The target is the Phage-Barnase-EndoU-ColicinE5/D-RelE like nuclease 2 domain-containing protein from the Parcubacteria group.

Target sequence: MFDNNTHCPYYWIKERFVSPFGTIELTAEREKHIVLFHPEVRGQRKHVNATLAEPEVIRRSRFDPKVFILYRMISQGKYLAVVVKTNHRNFILTAYLTRNIQQS

Starting minibinder: MEDLEIEFWNLFDELNAALRQYAEQKQEDKEAKDLFWRVMDKYIAKAFDEEEEVDLETLMKKMEEMIKDIKNGTIDYKEYL

This is the structural model for those sequences.
Amino acid sequence: MFDNNTHCPYYWIKERFVSPFGTIELTAEREKHIVLFHPEVRGQRKHVNATLAEPEVIRRSRFDPKVFILYRMISQGKYLAVVVKTNHRNFILTAYLTRNIQQS
Amino acid sequence: MEDLEIEFWNLFDELNAALRQYAEQKQEDKEAKDLFWRVMDKYIAKAFDEEEEVDLETLMKKMEEMIKDIKNGTIDYKEYL
């Protein structure tokens, strides 16, 4: 059984999520990064699942057409944003809480 | 290339952490907490809206400068709003 300490393989897939883009992967490295920089997202796995499975808003990055932010409201005036990179493999870049969803 | 977008999001995450730490230090200061949210919203908008024609590298340099100023205690949030 793997644990969450520093000897986990860098490329190890911690979890897979269903989404409109297909399967989206969360690597051990990305999870560690997100927890380190966005501790407010810790324990929000149900909201991550919901946001990826049924996003309320999807925005595309103007810098990279393969990068999207998926948004879903988790409480009044507060959204979970999950940033994904889509390629032949889709993976989570980061996740964070925000009060604003950018409209096109 | 596309690697630059990954670097942007890593830098965005570092900025988010620095701003949150600042807001936590000022937890009784509503103005500081409001500044945190307004700055985060603005930098998200720059990444996804054509509000300004700022290239990715220029945006990243501004974010790096903000992180540096926060850590040094010299941040002037009005400069970044």
């Amino acid at each position: 059984m793997f644990d969450n300490n520093t000897h986990c393989p860098y490329y190890w897939i911690k979890e897979r999520f269903v989404s409109p883009f297909g399967t989206i992967e969360l690597t051990a490295e990305r999870e560690k990064h997100i927890v380190l920089f966005h501790p407010e997202v810790r324990g929000q796995r149900k909201h991550v699942n919901a946001t990826l499975a049924e996003p309320e808003v999807i925005r595309r990055s103007r810098f990279d057409p393969k990068v999207f932010i998926l948004y879903r409201m988790i409480s009044q005036g507060k959204y979970l944003a999950v940033v994904v990179k889509t390629n032949h493999r889709n993976f989570i870049l980061t996740a964070y809480l925000t009060r604003n969803i950018q409209q096109s | 290339m596309e690697d630059l977008e990954i670097e942007f999001w890593n830098l965005f995450d570092e900025l988010n952490a620095a701003l949150r730490q600042y807001a936590e230090q000022k937890q009784e200061d509503k103005e500081a907490k409001d500044l945190f949210w307004r700055v985060m919203d603005k930098y998200i908008a720059k990444a996804f809206d054509e509000e300004e024609e700022v290239d990715l590298e220029t945006l990243m340099k501004k974010m790096e400068e903000m992180i540096k100023d926060i850590k040094n205690g010299t941040i002037d949030y009005k400069e970044y709003l």

All structures and outcomes here are computed predictions, not laboratory measurements.

## Trial 1

The binder's loop residue Asp49 makes a backbone hydrogen bond to target Arg62, and Leu56 in helix 3 packs against target Phe63. What does Asp49→Ile + Leu56→Asp do?

Prediction: Predicted affinity decreases, and no reliable pose emerges. A charge beside Phe63 may be costly, but the edits cannot be separated.

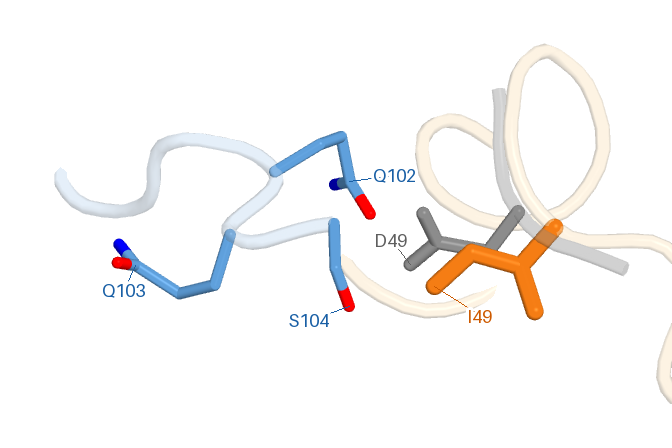
Asp49→Ile near target Gln102, Gln103 and Ser104, with the old side chain gray, the new one orange and target residues blue. In every panel, a dashed line is a polar contact in that particular model; a bond that most other predictions lack is treated as absent in the text.

## Trial 2

Ile44, in helix 2, rests against target Tyr96. How does Ile44→Gln fare?

Prediction: It is expected to be a stronger binder and becomes the current lead. Gln44 still touches Tyr96, reaches target Gln102, and hydrogen-bonds to target Tyr71 and Tyr96. Its amide probably suits their hydroxyl groups, which isoleucine cannot bond with.

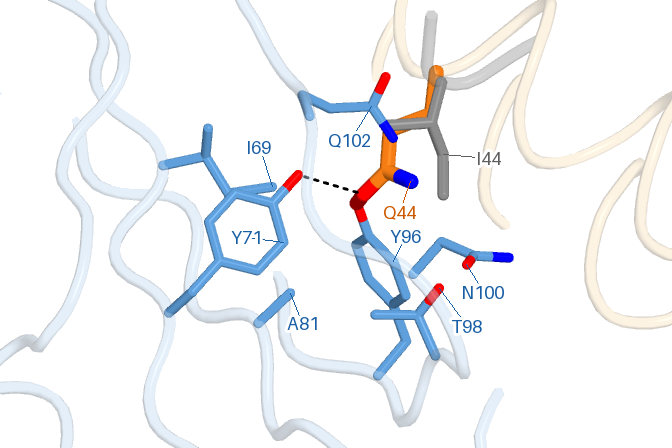
Ile44→Gln with target Tyr71, Tyr96 and Gln102.

## Trial 3

Phe12, in helix 1, packs against target Tyr96, while loop residue Glu50 grazes target Arg62. What follows from Phe12→Leu + Glu50→Ser?

Prediction: The variant ranks lower than the current lead. Ser50 remains marginal, Leu12 has no lasting target contact, and Gln44 loses its bond to Tyr96. Losing the aromatic ring is a plausible, unproven cause.

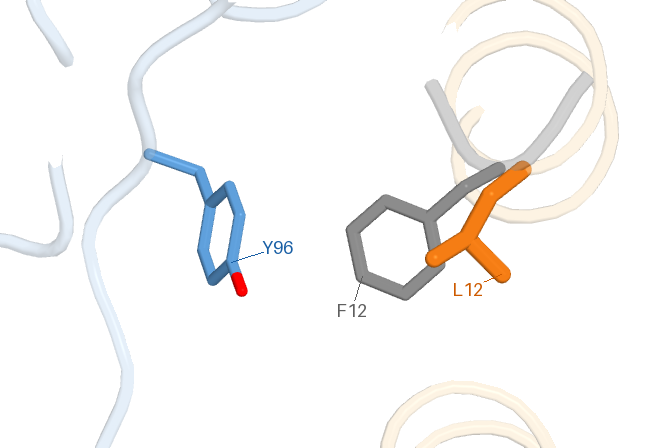
Phe12→Leu beside target Tyr96.

## Trial 4

In helix 2, Asp41 hydrogen-bonds to target Asn100, and Gln44 to target Tyr71 and Tyr96. What about Asp41→His + Gln44→Tyr?

Prediction: Predicted affinity is far lower, with no trustworthy pose. Rings on neighbouring helical turns may crowd this polar patch, though either edit could be responsible.

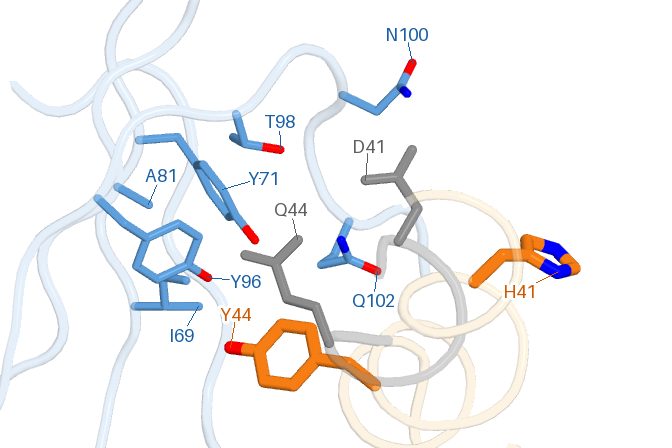
Asp41→His + Gln44→Tyr laid onto the earlier design's pose, near target Tyr71, Tyr96 and Asn100.

## Trial 5

Gln44 bonds to target Tyr71 and Tyr96. What happens with Gln44→Phe alone?

Prediction: This is expected to be a weaker binder. Phe44 lies against both tyrosines and target Ile69, but the added packing apparently cannot repay the lost hydrogen bonds.

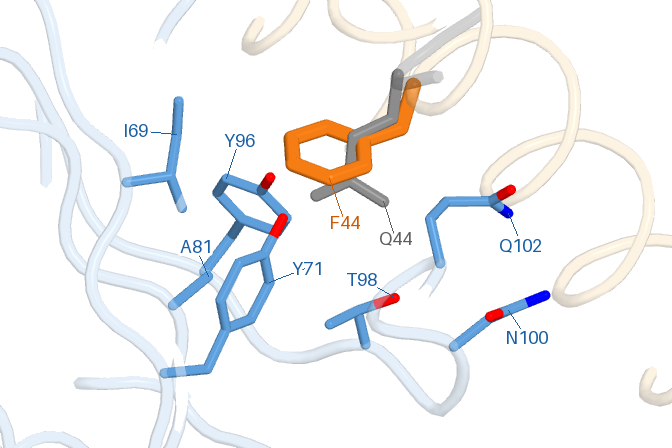
Gln44→Phe among target Ile69, Tyr71 and Tyr96.

## Trial 6

Asp13, in helix 1, hydrogen-bonds to target His33, His38 and Thr94 and touches target Phe37. How does Asp13→Pro compare?

Prediction: Predicted affinity decreases sharply, and the pose is uncertain. Proline lacks the carboxylate that likely anchors this polar cluster, and may also bend the helix.

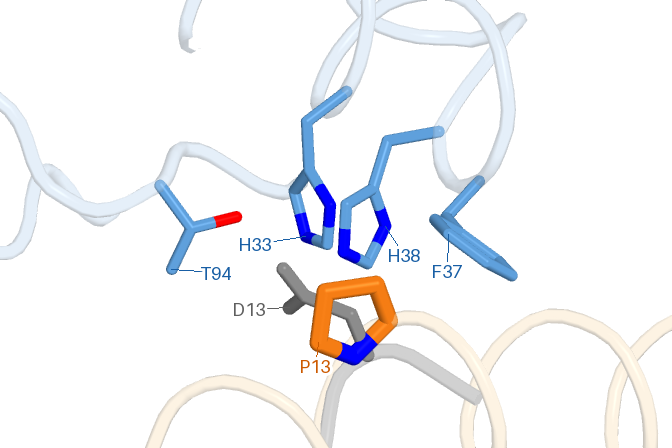
Asp13→Pro laid onto the earlier design's pose, with target His33, Phe37, His38 and Thr94.

## Trial 7

Ala47, in helix 2, touches target Phe63 and bonds backbone to backbone with target Arg62. What does Ala47→Gln change?

Prediction: Predicted affinity is about the same, so the current lead stays. Gln47 keeps those contacts and adds a hydrogen bond to target Ser61, while the binder's Phe48 loses touch with that serine. Gain and loss may cancel.

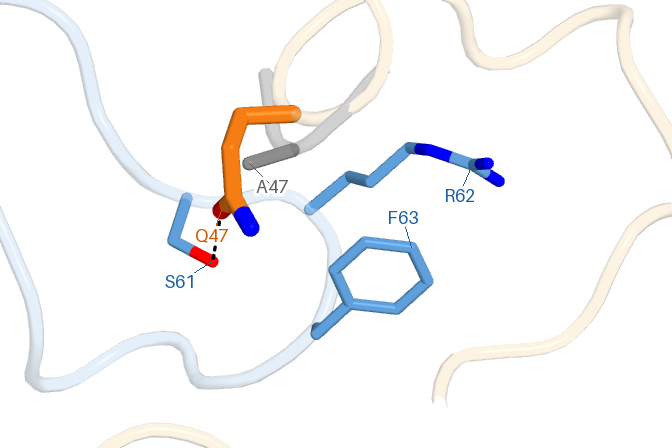
Ala47→Gln beside target Ser61, Arg62 and Phe63.

## Trial 8

Gln44 bonds to target Tyr71 and Tyr96, and Ala47 meets target Arg62 and Phe63. Where does Gln44→Ile + Ala47→Gly rank?

Prediction: It ranks lower. Ile44 only packs against Tyr96, Gly47 scarcely reaches the target, and the binder's Lys46 loses its backbone bond to Arg62. Reversing trial 2 could explain the drop, although flexible glycine may also loosen the helix.

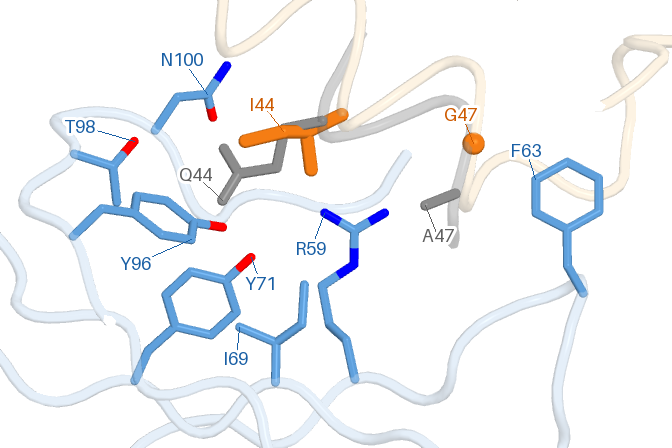
Gln44→Ile + Ala47→Gly with target Phe63, Tyr71 and Tyr96.

## Trial 9

Glu5, in helix 1, hydrogen-bonds to target Ser61 and contacts target Asp64 and Val67, while Gln44 engages the target's Tyr71 and Tyr96. What comes of Glu5→Pro + Gln44→Lys?

Prediction: A much weaker binder is expected, with no dependable pose. Proline cannot make the Ser61 bond, and lysine's side chain cannot accept hydrogen bonds as glutamine's can. Either loss might matter.

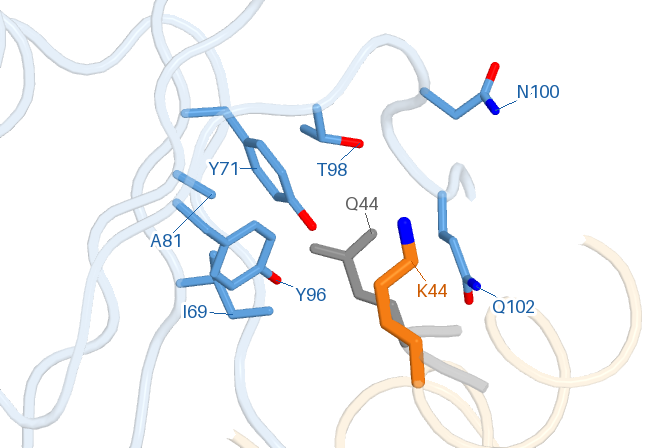
Gln44→Lys near target Tyr71, Tyr96 and Gln102.

## Trial 10

Trp37, in helix 2, leans on target Arg99, and Gln44 bonds to target Tyr71 and Tyr96. How does Trp37→Ser + Gln44→Leu do?

Prediction: Predicted affinity is lower. Ser37 makes no consistent target contact, and Leu44 touches target Tyr96 and Gln102 without hydrogen bonds. This fits a preference for glutamine, though removing tryptophan may contribute.

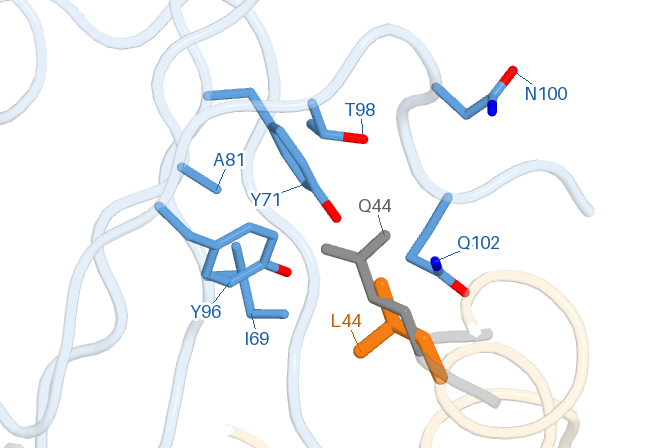
Gln44→Leu with target Tyr71, Tyr96 and Gln102.

## Trial 11

Asp13 bonds to target His33, His38 and Thr94. What is the effect of Asp13→Leu?

Prediction: The design ranks far lower and has no convincing pose. Leucine suits helices, so this result and trial 6 together point to the lost polar bonds, beyond any helix distortion.

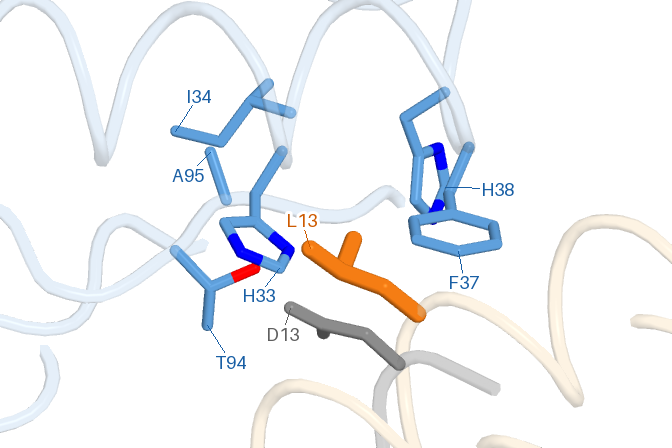
Asp13→Leu among target His33, Phe37, His38 and Thr94.

## Trial 12

Met1, at the binder's N-terminus, makes no persistent target contact. What does Met1→Asp do?

Prediction: Predicted affinity increases, making this the current lead. Asp1 also stays off the target, so its own contacts offer no explanation. The binder's Glu5 and Phe8 now touch target Phe63, and Glu5 bonds to the backbone of target Asp64. A negative charge may steady the start of helix 1.

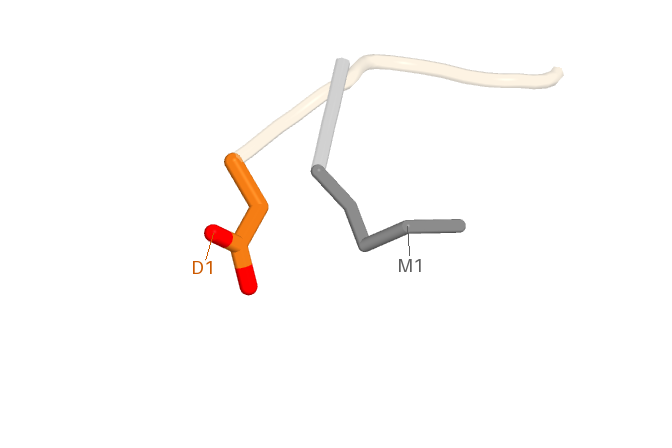
Met1→Asp, with no target residue close enough to be drawn.

## Trial 13

Phe12 contacts target Tyr96, and Ala47 contacts target Arg62 and Phe63. How does Phe12→Leu + Ala47→Leu compare?

Prediction: Predicted affinity is much lower. Leu47 preserves alanine's contacts, but Leu12 again loses Tyr96, and the binder's Glu5 and Phe8 slip off Phe63. The edit shared with trial 3 casts suspicion on Leu12, though it is never tested alone.

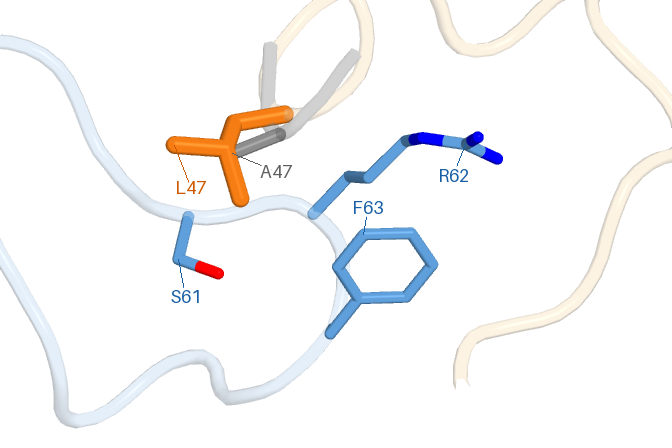
Ala47→Leu beside target Ser61, Arg62 and Phe63.

## Trial 14

Ala47 and Leu56 both touch target Phe63, and Ala47's backbone bonds to target Arg62. What results from Ala47→Met + Leu56→Ile?

Prediction: The pair ranks higher and is carried forward. Both residues retain those contacts, and the binder's Glu52 gains a backbone bond to Arg62, while Glu5 and Phe8 leave Phe63. The new side chains may fit the ring better, but the contacts do not settle which edit helps.

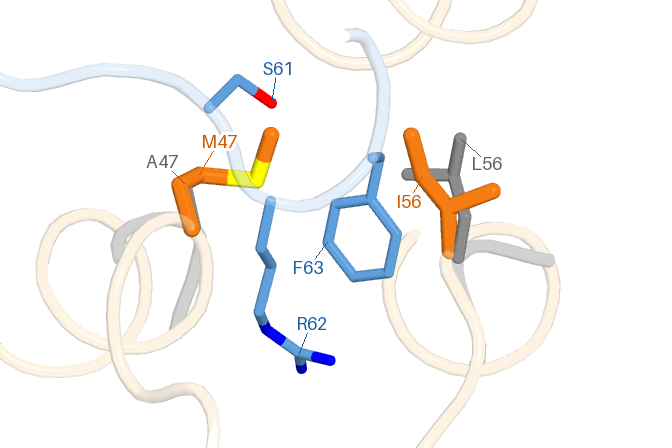
Ala47→Met + Leu56→Ile with target Ser61, Arg62 and Phe63.

## Trial 15

In helix 1, Glu14 packs against target Phe37, and Asn16 against target His38. What about Glu14→Met + Asn16→Tyr?

Prediction: A stronger binder is expected, and it becomes the current lead. Met14 offers Phe37 a nonpolar neighbour. Tyr16 contacts target His38, Glu40 and Tyr96, and hydrogen-bonds to Glu40 and the backbone of target Leu97. Both changes plausibly help, but neither is isolated.

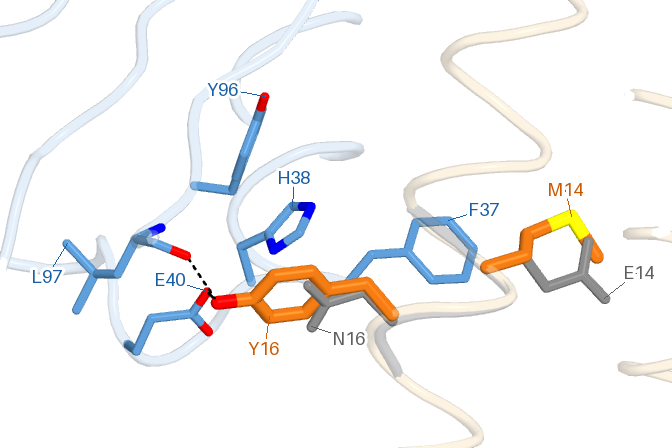
Glu14→Met + Asn16→Tyr with target Phe37, His38, Glu40, Tyr96 and Leu97.

## Trial 16

Phe48, in helix 2, lies against target Arg59, Arg60 and Ile69. How does Phe48→Asp fare?

Prediction: Predicted affinity decreases steeply. Asp48 touches only Arg59, and the binder's Gln44 loses its bond to target Tyr71. Despite the arginines' positive charge, this site seems to need a broad nonpolar surface.

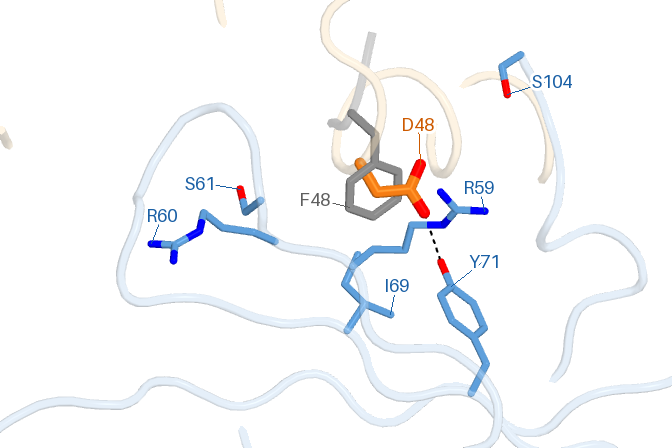
Phe48→Asp near target Arg59, Arg60, Ile69 and Tyr71.

## Trial 17

In helix 2, Arg38 just brushes target Arg99, and Ala45 has no stable target contact. What does Arg38→Met + Ala45→Val change?

Prediction: It ranks about level with the current lead, which stays. Met38 skims Arg99, and Val45 skims target Asn100 and Gln102. Both are probably too peripheral to matter much.

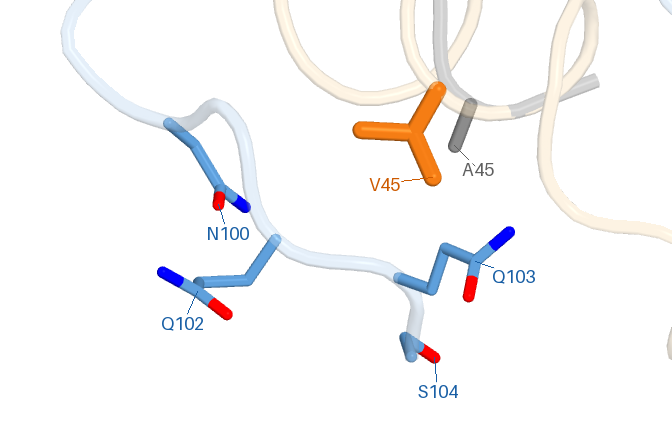
Ala45→Val near target Asn100 and Gln102.

## The final design

The best design comes from trial 15 and carries Met1→Asp + Glu14→Met + Asn16→Tyr + Ile44→Gln + Ala47→Met + Leu56→Ile. Its predicted affinity is far higher than the starting design's, and its interface is modelled with confidence.

Final sequence: DEDLEIEFWNLFDMLYAALRQYAEQKQEDKEAKDLFWRVMDKYQAKMFDEEEEVDIETLMKKMEEMIKDIKNGTIDYKEYL

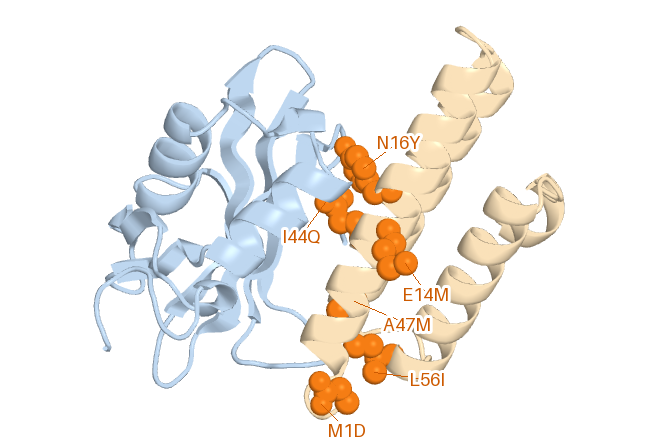
The final complex, with the target pale blue, the binder pale orange and side chains that differ from the start as orange spheres.

## What the target wants

Single edits give the clearest guidance. The predictions favor Asp13 bonding to target His33, His38 and Thr94, the Gln44 amide meeting target Tyr71 and Tyr96, and the Phe48 ring covering target Arg59, Arg60 and Ile69. They also prefer aspartate at position 1, outside the interface.

Paired edits suggest keeping aromatic Phe12 against target Tyr96, Tyr16 reaching target Glu40 and Leu97, Met14 on target Phe37, and nonpolar Met47 and Ile56 around target Phe63. The final model also relies on Trp9 packing and backbone bonds to target Arg62, neither tested in isolation.

The predictions argue against nonpolar replacements for Asp13 or Gln44 and against aspartate at 48. More tentatively, they disfavor proline in helix 1, leucine at 12 and a charge at 56.